Designing a minibinder against a bacterial thermonuclease family protein

Our target was a bacterial protein of the thermonuclease family, possibly a single domain of it. The site was a surface made mostly of strands and loops, with a small piece of helix.

The target sequence was: MRTILLLAVITLAACGAAEPQAELAHDLTGRARALDGDTVSIDFRFSGADAFERKQLCEIASGCYPCGKLAQDATARMLRSGEATIHLVGNSSYGRPVAVVDVNGSDLGEQLISQGWAVPATKYLSRDRDRAARYMSAYDEARTNKRGAHAGKWIDPEKWRRGERLACERN

We began with this 68-residue minibinder: MPDDELLRRFHIVVPDPDLGEVRIPVEVRLTGEGIRNLAEPPPDLSPEARDRLRAALEAVADFAVRRQ

Computed backbone of the complex, before any changes:
Amino acid sequence: MRTILLLAVITLAACGAAEPQAELAHDLTGRARALDGDTVSIDFRFSGADAFERKQLCEIASGCYPCGKLAQDATARMLRSGEATIHLVGNSSYGRPVAVVDVNGSDLGEQLISQGWAVPATKYLSRDRDRAARYMSAYDEARTNKRGAHAGKWIDPEKWRRGERLACERN
Amino acid sequence: MPDDELLRRFHIVVPDPDLGEVRIPVEVRLTGEGIRNLAEPPPDLSPEARDRLRAALEAVADFAVRRQ
Repeated sequence: MRTILLLAVITLAACGAAEPQAELAHDLTGRARALDGDTVSIDFRFSGADAFERKQLCEIASGCYPCGKLAQDATARMLRSGEATIHLVGNSSYGRPVAVVDVNGSDLGEQLISQGWAVPATKYLSRDRDRAARYMSAYDEARTNKRGAHAGKWIDPEKWRRGERLACERN
Repeated sequence: MPDDELLRRFHIVVPDPDLGEVRIPVEVRLTGEGIRNLAEPPPDLSPEARDRLRAALEAVADFAVRRQ
């Protein structure tokens, strides 16, 4: 009778491979752009609020004035007033993040609309009915009280980006 | 190691399919390589949320630069 010895080979592959040291969560670093002068710019699109463009002019009885710069200055002033919280929403537009921005518990897009420096962009609000209602209410109040650009003539920022200009902007 | 100068703080909230809305502190610092936005997201942030955060950090302008 043959004696068959069954060797149970228990190979402990101690792959004591060091767990790859968690290849770090390296700090994520974005390049900030220093601003010239005392102006702070923000390179987002506000979800549902379309501010006048930096170079955009509006018109009152005395002529054109730089409503785009006034909108930028108002944004910068609010951003400096406290720590911002930037809520990323949806996909970016033309490579710019789309966000809702809070400072001191205030919605920046809503505040710009209320001051007459932005218009509601309802196509970005189809999934946020409460925000759409607040932005439309802020717009109606700003218009009724002739705040900001509502004191005169203006071009929708979307149309302005497509090349539309007031007569006073044409040289 | 020499400390960079902290210029400003803000927060980014990034939606993540597993973690929900993730609130991430961001520091704006003056470094030897210029002004940088720095964040330390949690290691379990999804790849998609991490990429959106990275794009947002590159888009955010410096809030703290002053002229004298």

Every structure and every change in binding here came from a computer model and its scoring, and none was measured at the bench. Each variant was made from the working design, the best one up to that point.

1. The first variant combined V60Q and D62S in the binder's fourth strand. V60 had rested on target F44, while D62 had only grazed target R33, A34, L35 and V40. The pair was predicted to bind far worse. The model could no longer place the binder reliably, perhaps because polar glutamine suited the phenylalanine ring less well than valine.

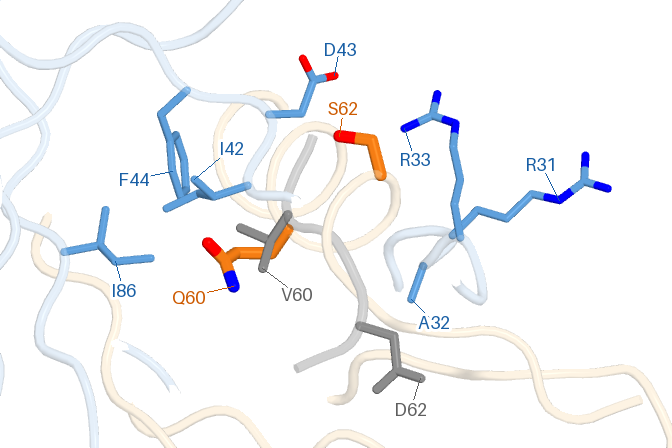
V60Q and D62S laid onto the earlier pose near target R33 and F44, with old side chains gray, new ones orange and target residues blue. In every panel, a dashed line is a polar contact in that particular model; some don't hold up in repeat predictions, and the text doesn't count them.

2. Next came I12P in the first strand and R23K in the second. I12 had leaned on target L88, and R23 had hydrogen-bonded to target T85. The predicted effect was strongly negative, and no dependable pose emerged. Proline lacks a backbone NH and distorts strands, so it may have disrupted the neighboring backbone bonds to the target.

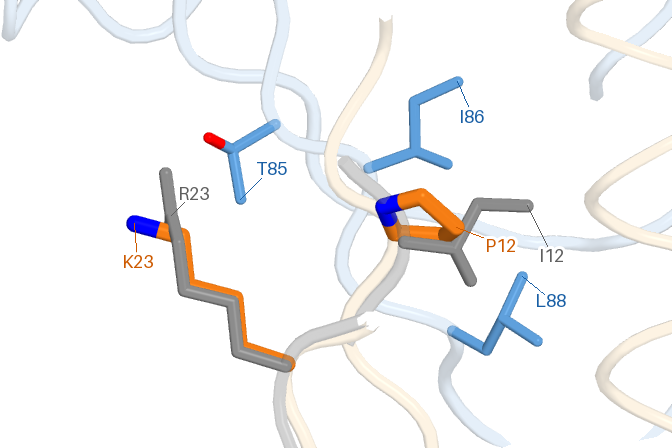
I12P and R23K laid onto the earlier pose beside target T85, I86 and L88.

3. F10H changed a first-strand residue lying against target A84 and I86, and L57Y a helix residue touching target L28. This variant was far inferior by the score. In a shifted pose, H10 met target E83 and A84 but left I86, while Y57 reached target L28, V40 and I42. Either mutation may have put a polar group where hydrocarbon fitted better.

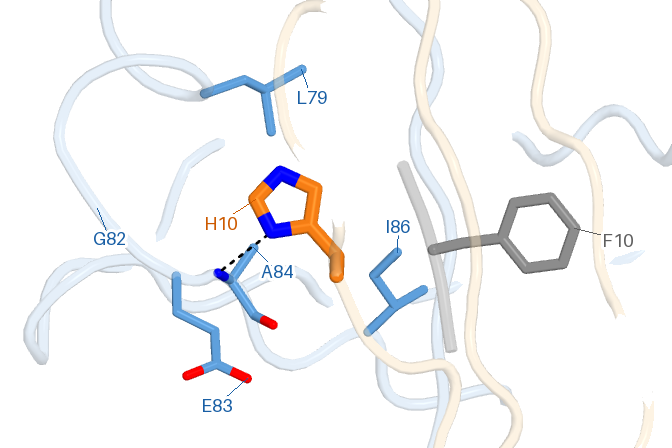
F10H near target E83, A84 and I86, with the old binder laid onto the new pose.

4. R9H replaced a first-strand arginine beside target E83, and A56N a helix alanine against target L88. Together they were predicted to weaken binding greatly. The binder's placement became uncertain; one plausible cause was asparagine's amide facing a leucine that offered it no hydrogen bond.

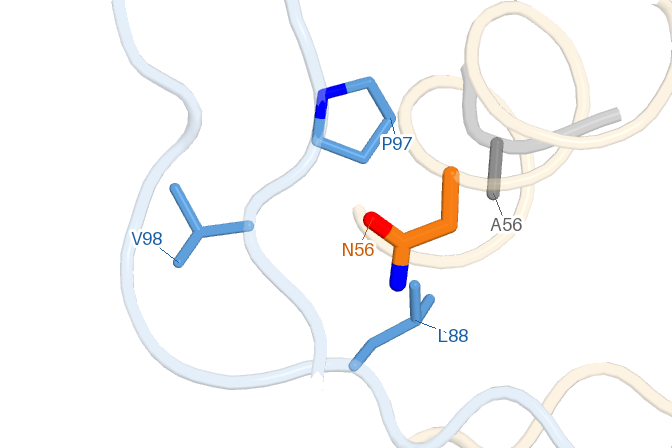
A56N on the earlier pose, near target L88 and P97.

5. A39E in the third strand and A55G in the helix altered alanines that had merely brushed target L28 and P97, respectively. The variant was predicted to bind much worse, with no trustworthy pose. Such light contacts did not explain this, although glycine can destabilize a helix.

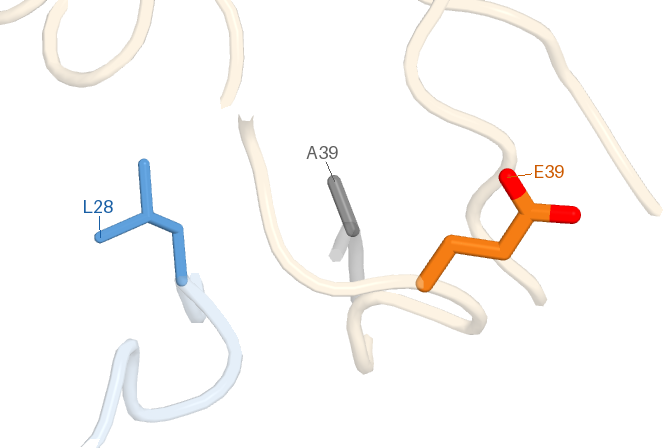
A39E on the earlier pose, beside target L28.

6. V13F was paired with the loop mutation R66Y. First-strand V13 had made backbone hydrogen bonds with target I86 and L88 and touched H87; R66 had skimmed target G37. The predicted effect was heavily negative. F13 kept those bonds and spread onto target T85, and Y66 reached target R80. Binder H11 and R23 lost their T85 contacts, suggesting that the phenylalanine ring crowded them out.

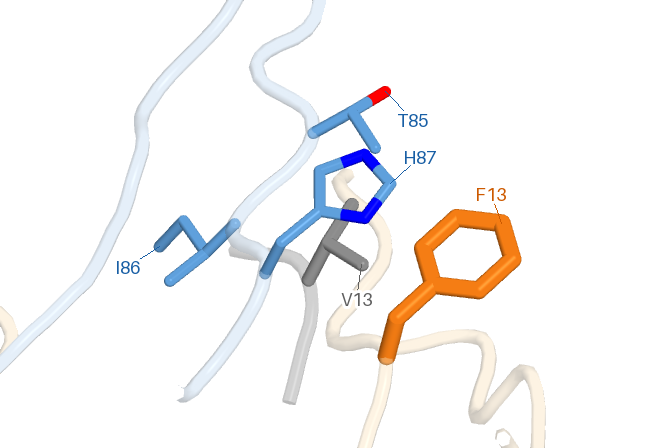
V13F with target T85, I86 and H87.

7. R8S and L53I came together. First-strand R8 had hydrogen-bonded to the backbone of target L79 and lain against R80, while L53 in the helix had touched target L28. The result was much inferior by the score and could not be docked convincingly. Serine may have been too short, or isoleucine's early branch awkward in the helix.

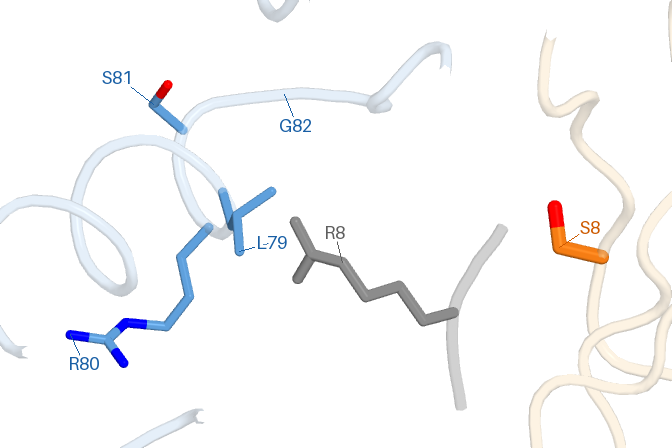
R8S on the earlier pose, near target L79 and R80.

8. P43A in a loop and A61H in the fourth strand changed two residues without lasting target contacts. The variant was predicted to bind better and became the working design. The pose shifted, H61 settled against target R33, and binder A59 gained a backbone hydrogen bond with target D43. Histidine can stack on arginine, which may have helped, though removing the proline could also have contributed.

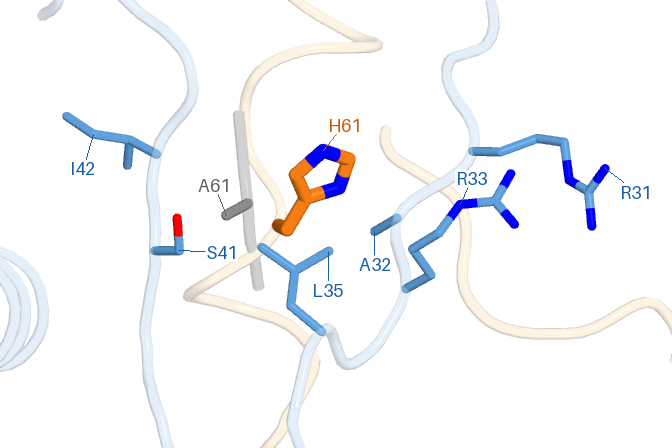
A61H with target R33, L35 and S41.

9. L53V and L57M altered two helix leucines that both rested on target L28. They were predicted to weaken binding severely, leaving the pose unresolved. Both replacements were hydrophobic, so leucine's particular shape probably mattered at one or both positions.

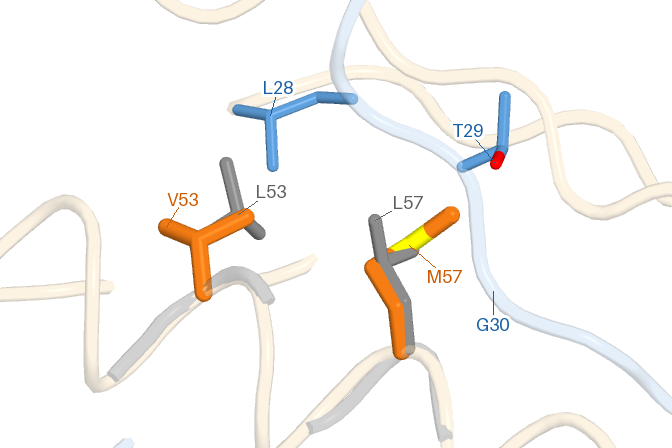
L53V and L57M on the earlier pose, near target L28, T29 and G30.

10. R9A shortened the side chain lying on target E83, while D62I replaced an aspartate that by now touched target V40 and L79. The predicted effect was about neutral, and neither was kept. A9 only grazed target E83 and A84, and I62 retained V40. Neither original side chain seemed essential.

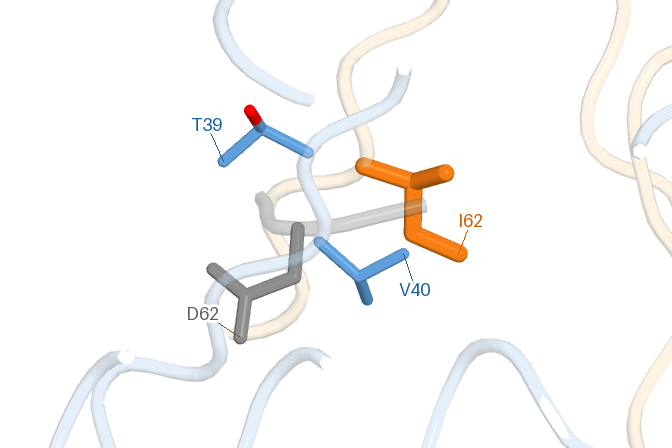
D62I near target T39 and V40, with the old binder laid onto the new pose.

11. P42D and A43H changed adjacent loop residues that had no consistent hold on the target. The variant was roughly equal by the score, so the working design stayed. As the pose moved, the new residues brushed target P20 and Q21. Binder I35 and N37 formed backbone bonds with target L28 and H26, but binder L57 left L28; gains and losses may have canceled.

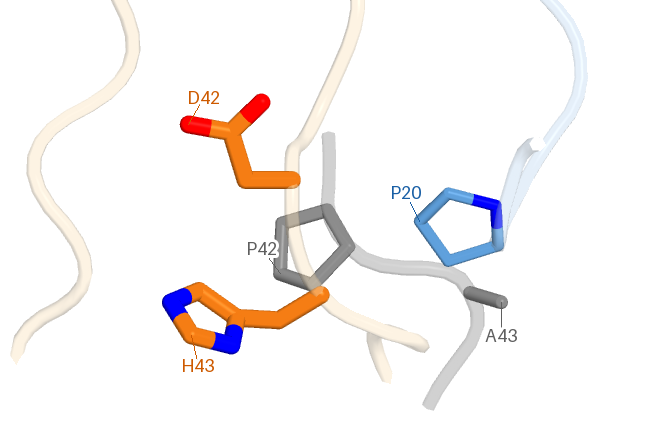
P42D and A43H near target P20, with the old binder laid onto the new pose.

12. A39K and L57H both involved target L28, which A39 had held through a backbone hydrogen bond and L57 through its side chain. This pair was predicted to bind far worse. No reliable arrangement was found, possibly because polar histidine was a poor partner for that leucine, though the lysine could have shared the blame.

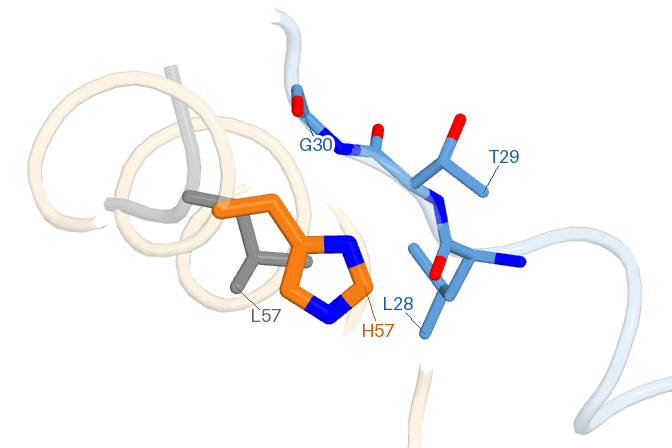
L57H on the earlier pose, near target L28, T29 and G30.

13. N37L replaced a third-strand residue backbone-bonded to target G30, and P41A a loop proline resting on target L28. The predicted effect was negative. The backbone of L37 now paired with target H26, and that of A41 with target A22. The strand had apparently slid into a less favorable alignment.

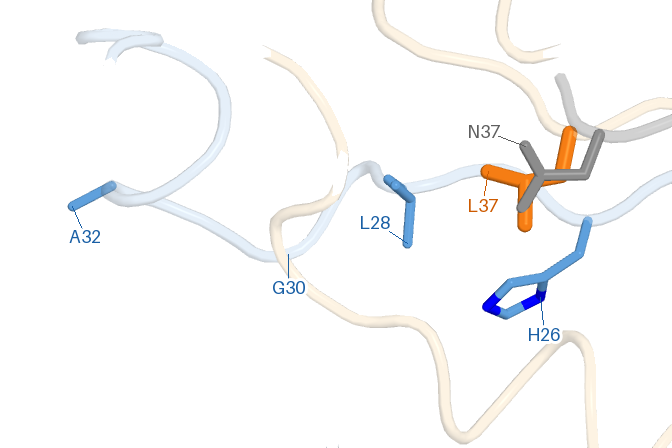
N37L with target H26, L28 and G30.

14. R23L was combined with A56W. Here R23 had scarcely reached target T85, while A56 had sat against target L88. The variant was inferior by the score. W56 spread across target F44, I86, L88 and P97, but binder A59 lost its backbone bond with target D43. The large ring may have wedged those backbones apart despite adding hydrophobic contact.

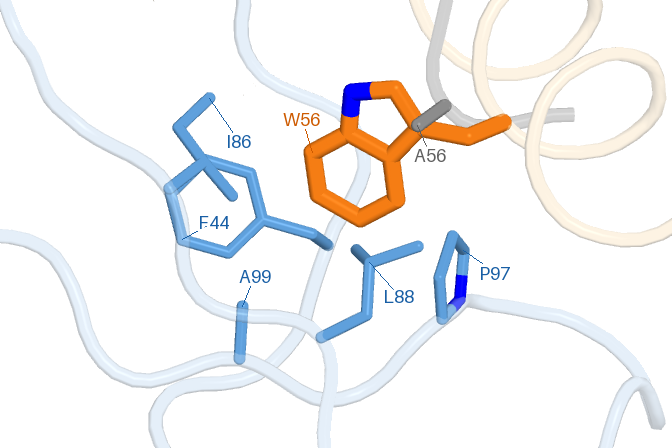
A56W among target F44, I86, L88 and P97.

15. I35L in the third strand accompanied V65Y in a loop. I35 had touched target A32 and paired with its backbone; V65 had skimmed target A34 and G37. These mutations were predicted to strengthen binding, and both joined the working design. Binder L35 kept the same contacts and Y65 made no persistent ones, so the contacts left the gain unexplained.

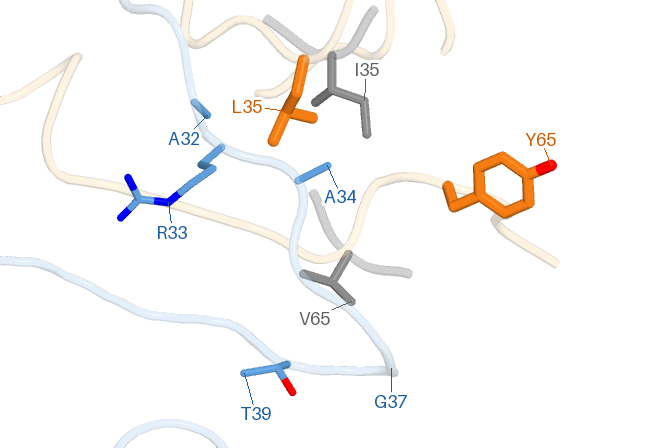
I35L and V65Y with target A32, A34 and G37.

16. L38P changed a third-strand residue lying on target T29. R52L replaced a helix arginine that had touched target L88 and hydrogen-bonded to the backbone of V89 and G90. The variant was predicted to bind much worse. L52 still touched the target but could not make those bonds. In the shifted pose, P38 disengaged, binder L35 lost its bond to target A32, and binder R36 left target T29 and R31, consistent with proline disrupting the strand.

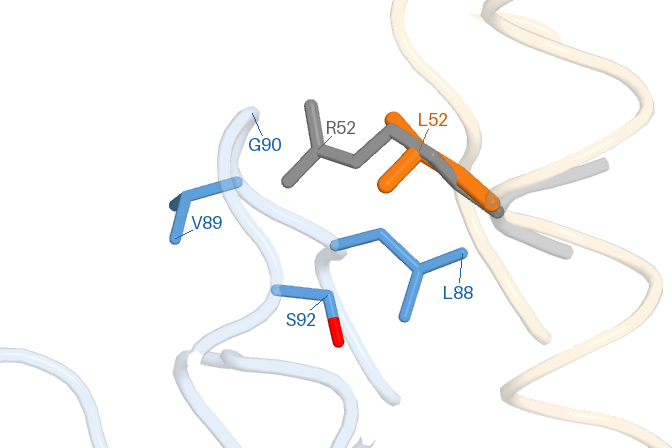
R52L with target L88, V89 and G90.

17. R9Y and A64Y introduced two tyrosines, where R9 had lain against target E83 and loop residue A64 had grazed target A34. The predicted effect was sharply negative, with no credible pose. Since alanine at position 9 had been tolerated in variant 10, added bulk at either site seemed likelier to blame than lost charge.

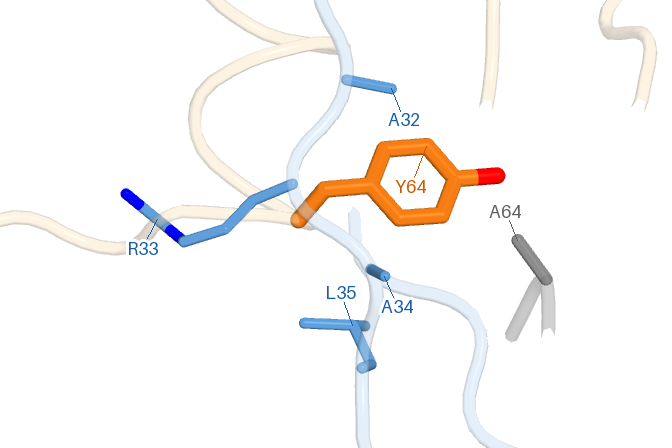
A64Y on the earlier pose, near target R33, A34 and L35.

18. V13I was paired with R23L. V13 had touched target H87 and bonded to the backbone of I86 and L88, while R23 had hydrogen-bonded to target T85. Predicted binding was essentially unchanged, and neither mutation was kept. I13 preserved the backbone bonds and added target T85, while L23 lost contact. The arginine's bond appeared dispensable, hinting that A56W had caused the loss in variant 14.

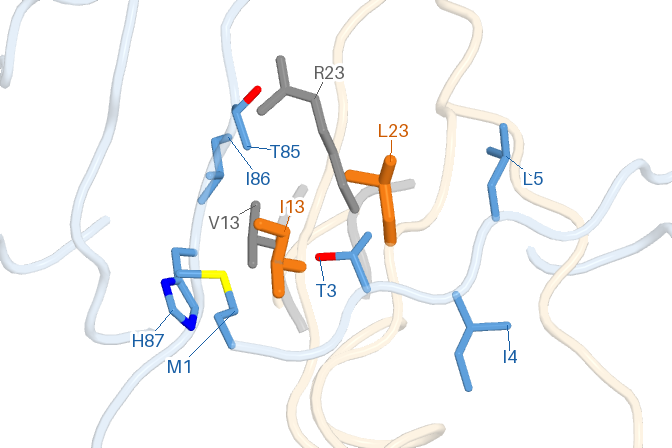
V13I and R23L with target T85, I86 and H87.

The best design was variant 15, carrying I35L, P43A, A61H and V65Y. It was predicted to bind far better than the start, with a confidently modeled interface.

Its sequence was: MPDDELLRRFHIVVPDPDLGEVRIPVEVRLTGEGLRNLAEPPADLSPEARDRLRAALEAVHDFAYRRQ

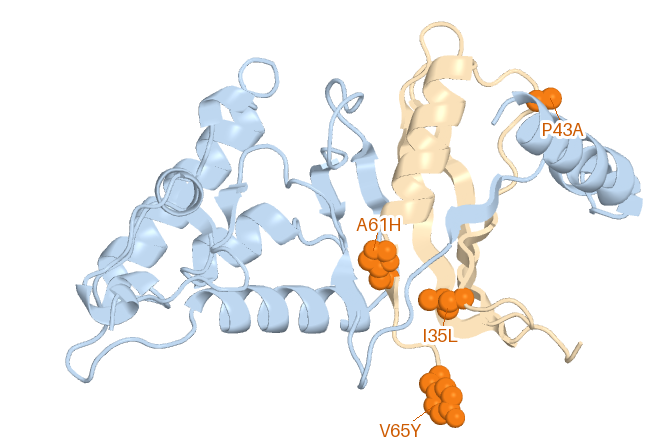
The whole final complex, with the target pale blue, the binder pale orange and side chains that differ from the start as orange spheres.

So what did this target want? The predictions favored backbone pairing along three stretches. Binder H11 and V13 paired with target A84, I86 and L88; binder L35, N37 and A39 with target A32, G30 and L28; and binder A59, H61 and F63 with target D43, S41 and T39.

Around that framework, they favored well-fitted hydrophobic side chains: F10 on target I86, I12 and a small A56 on target L88, leucines 53 and 57 on target L28, and V60 on target F44. The favored design also had a histidine at 61 against target R33 and an arginine at 52 bonding to the target's backbone, while the arginines at 9 and 23 appeared less important.

Because mutations always came in pairs, these individual preferences remained inferences. With that caution, the predictions argued against proline in the pairing strands, polar replacements at hydrophobic contacts, reshaping the helix leucines, and large rings at binder positions 13 and 56.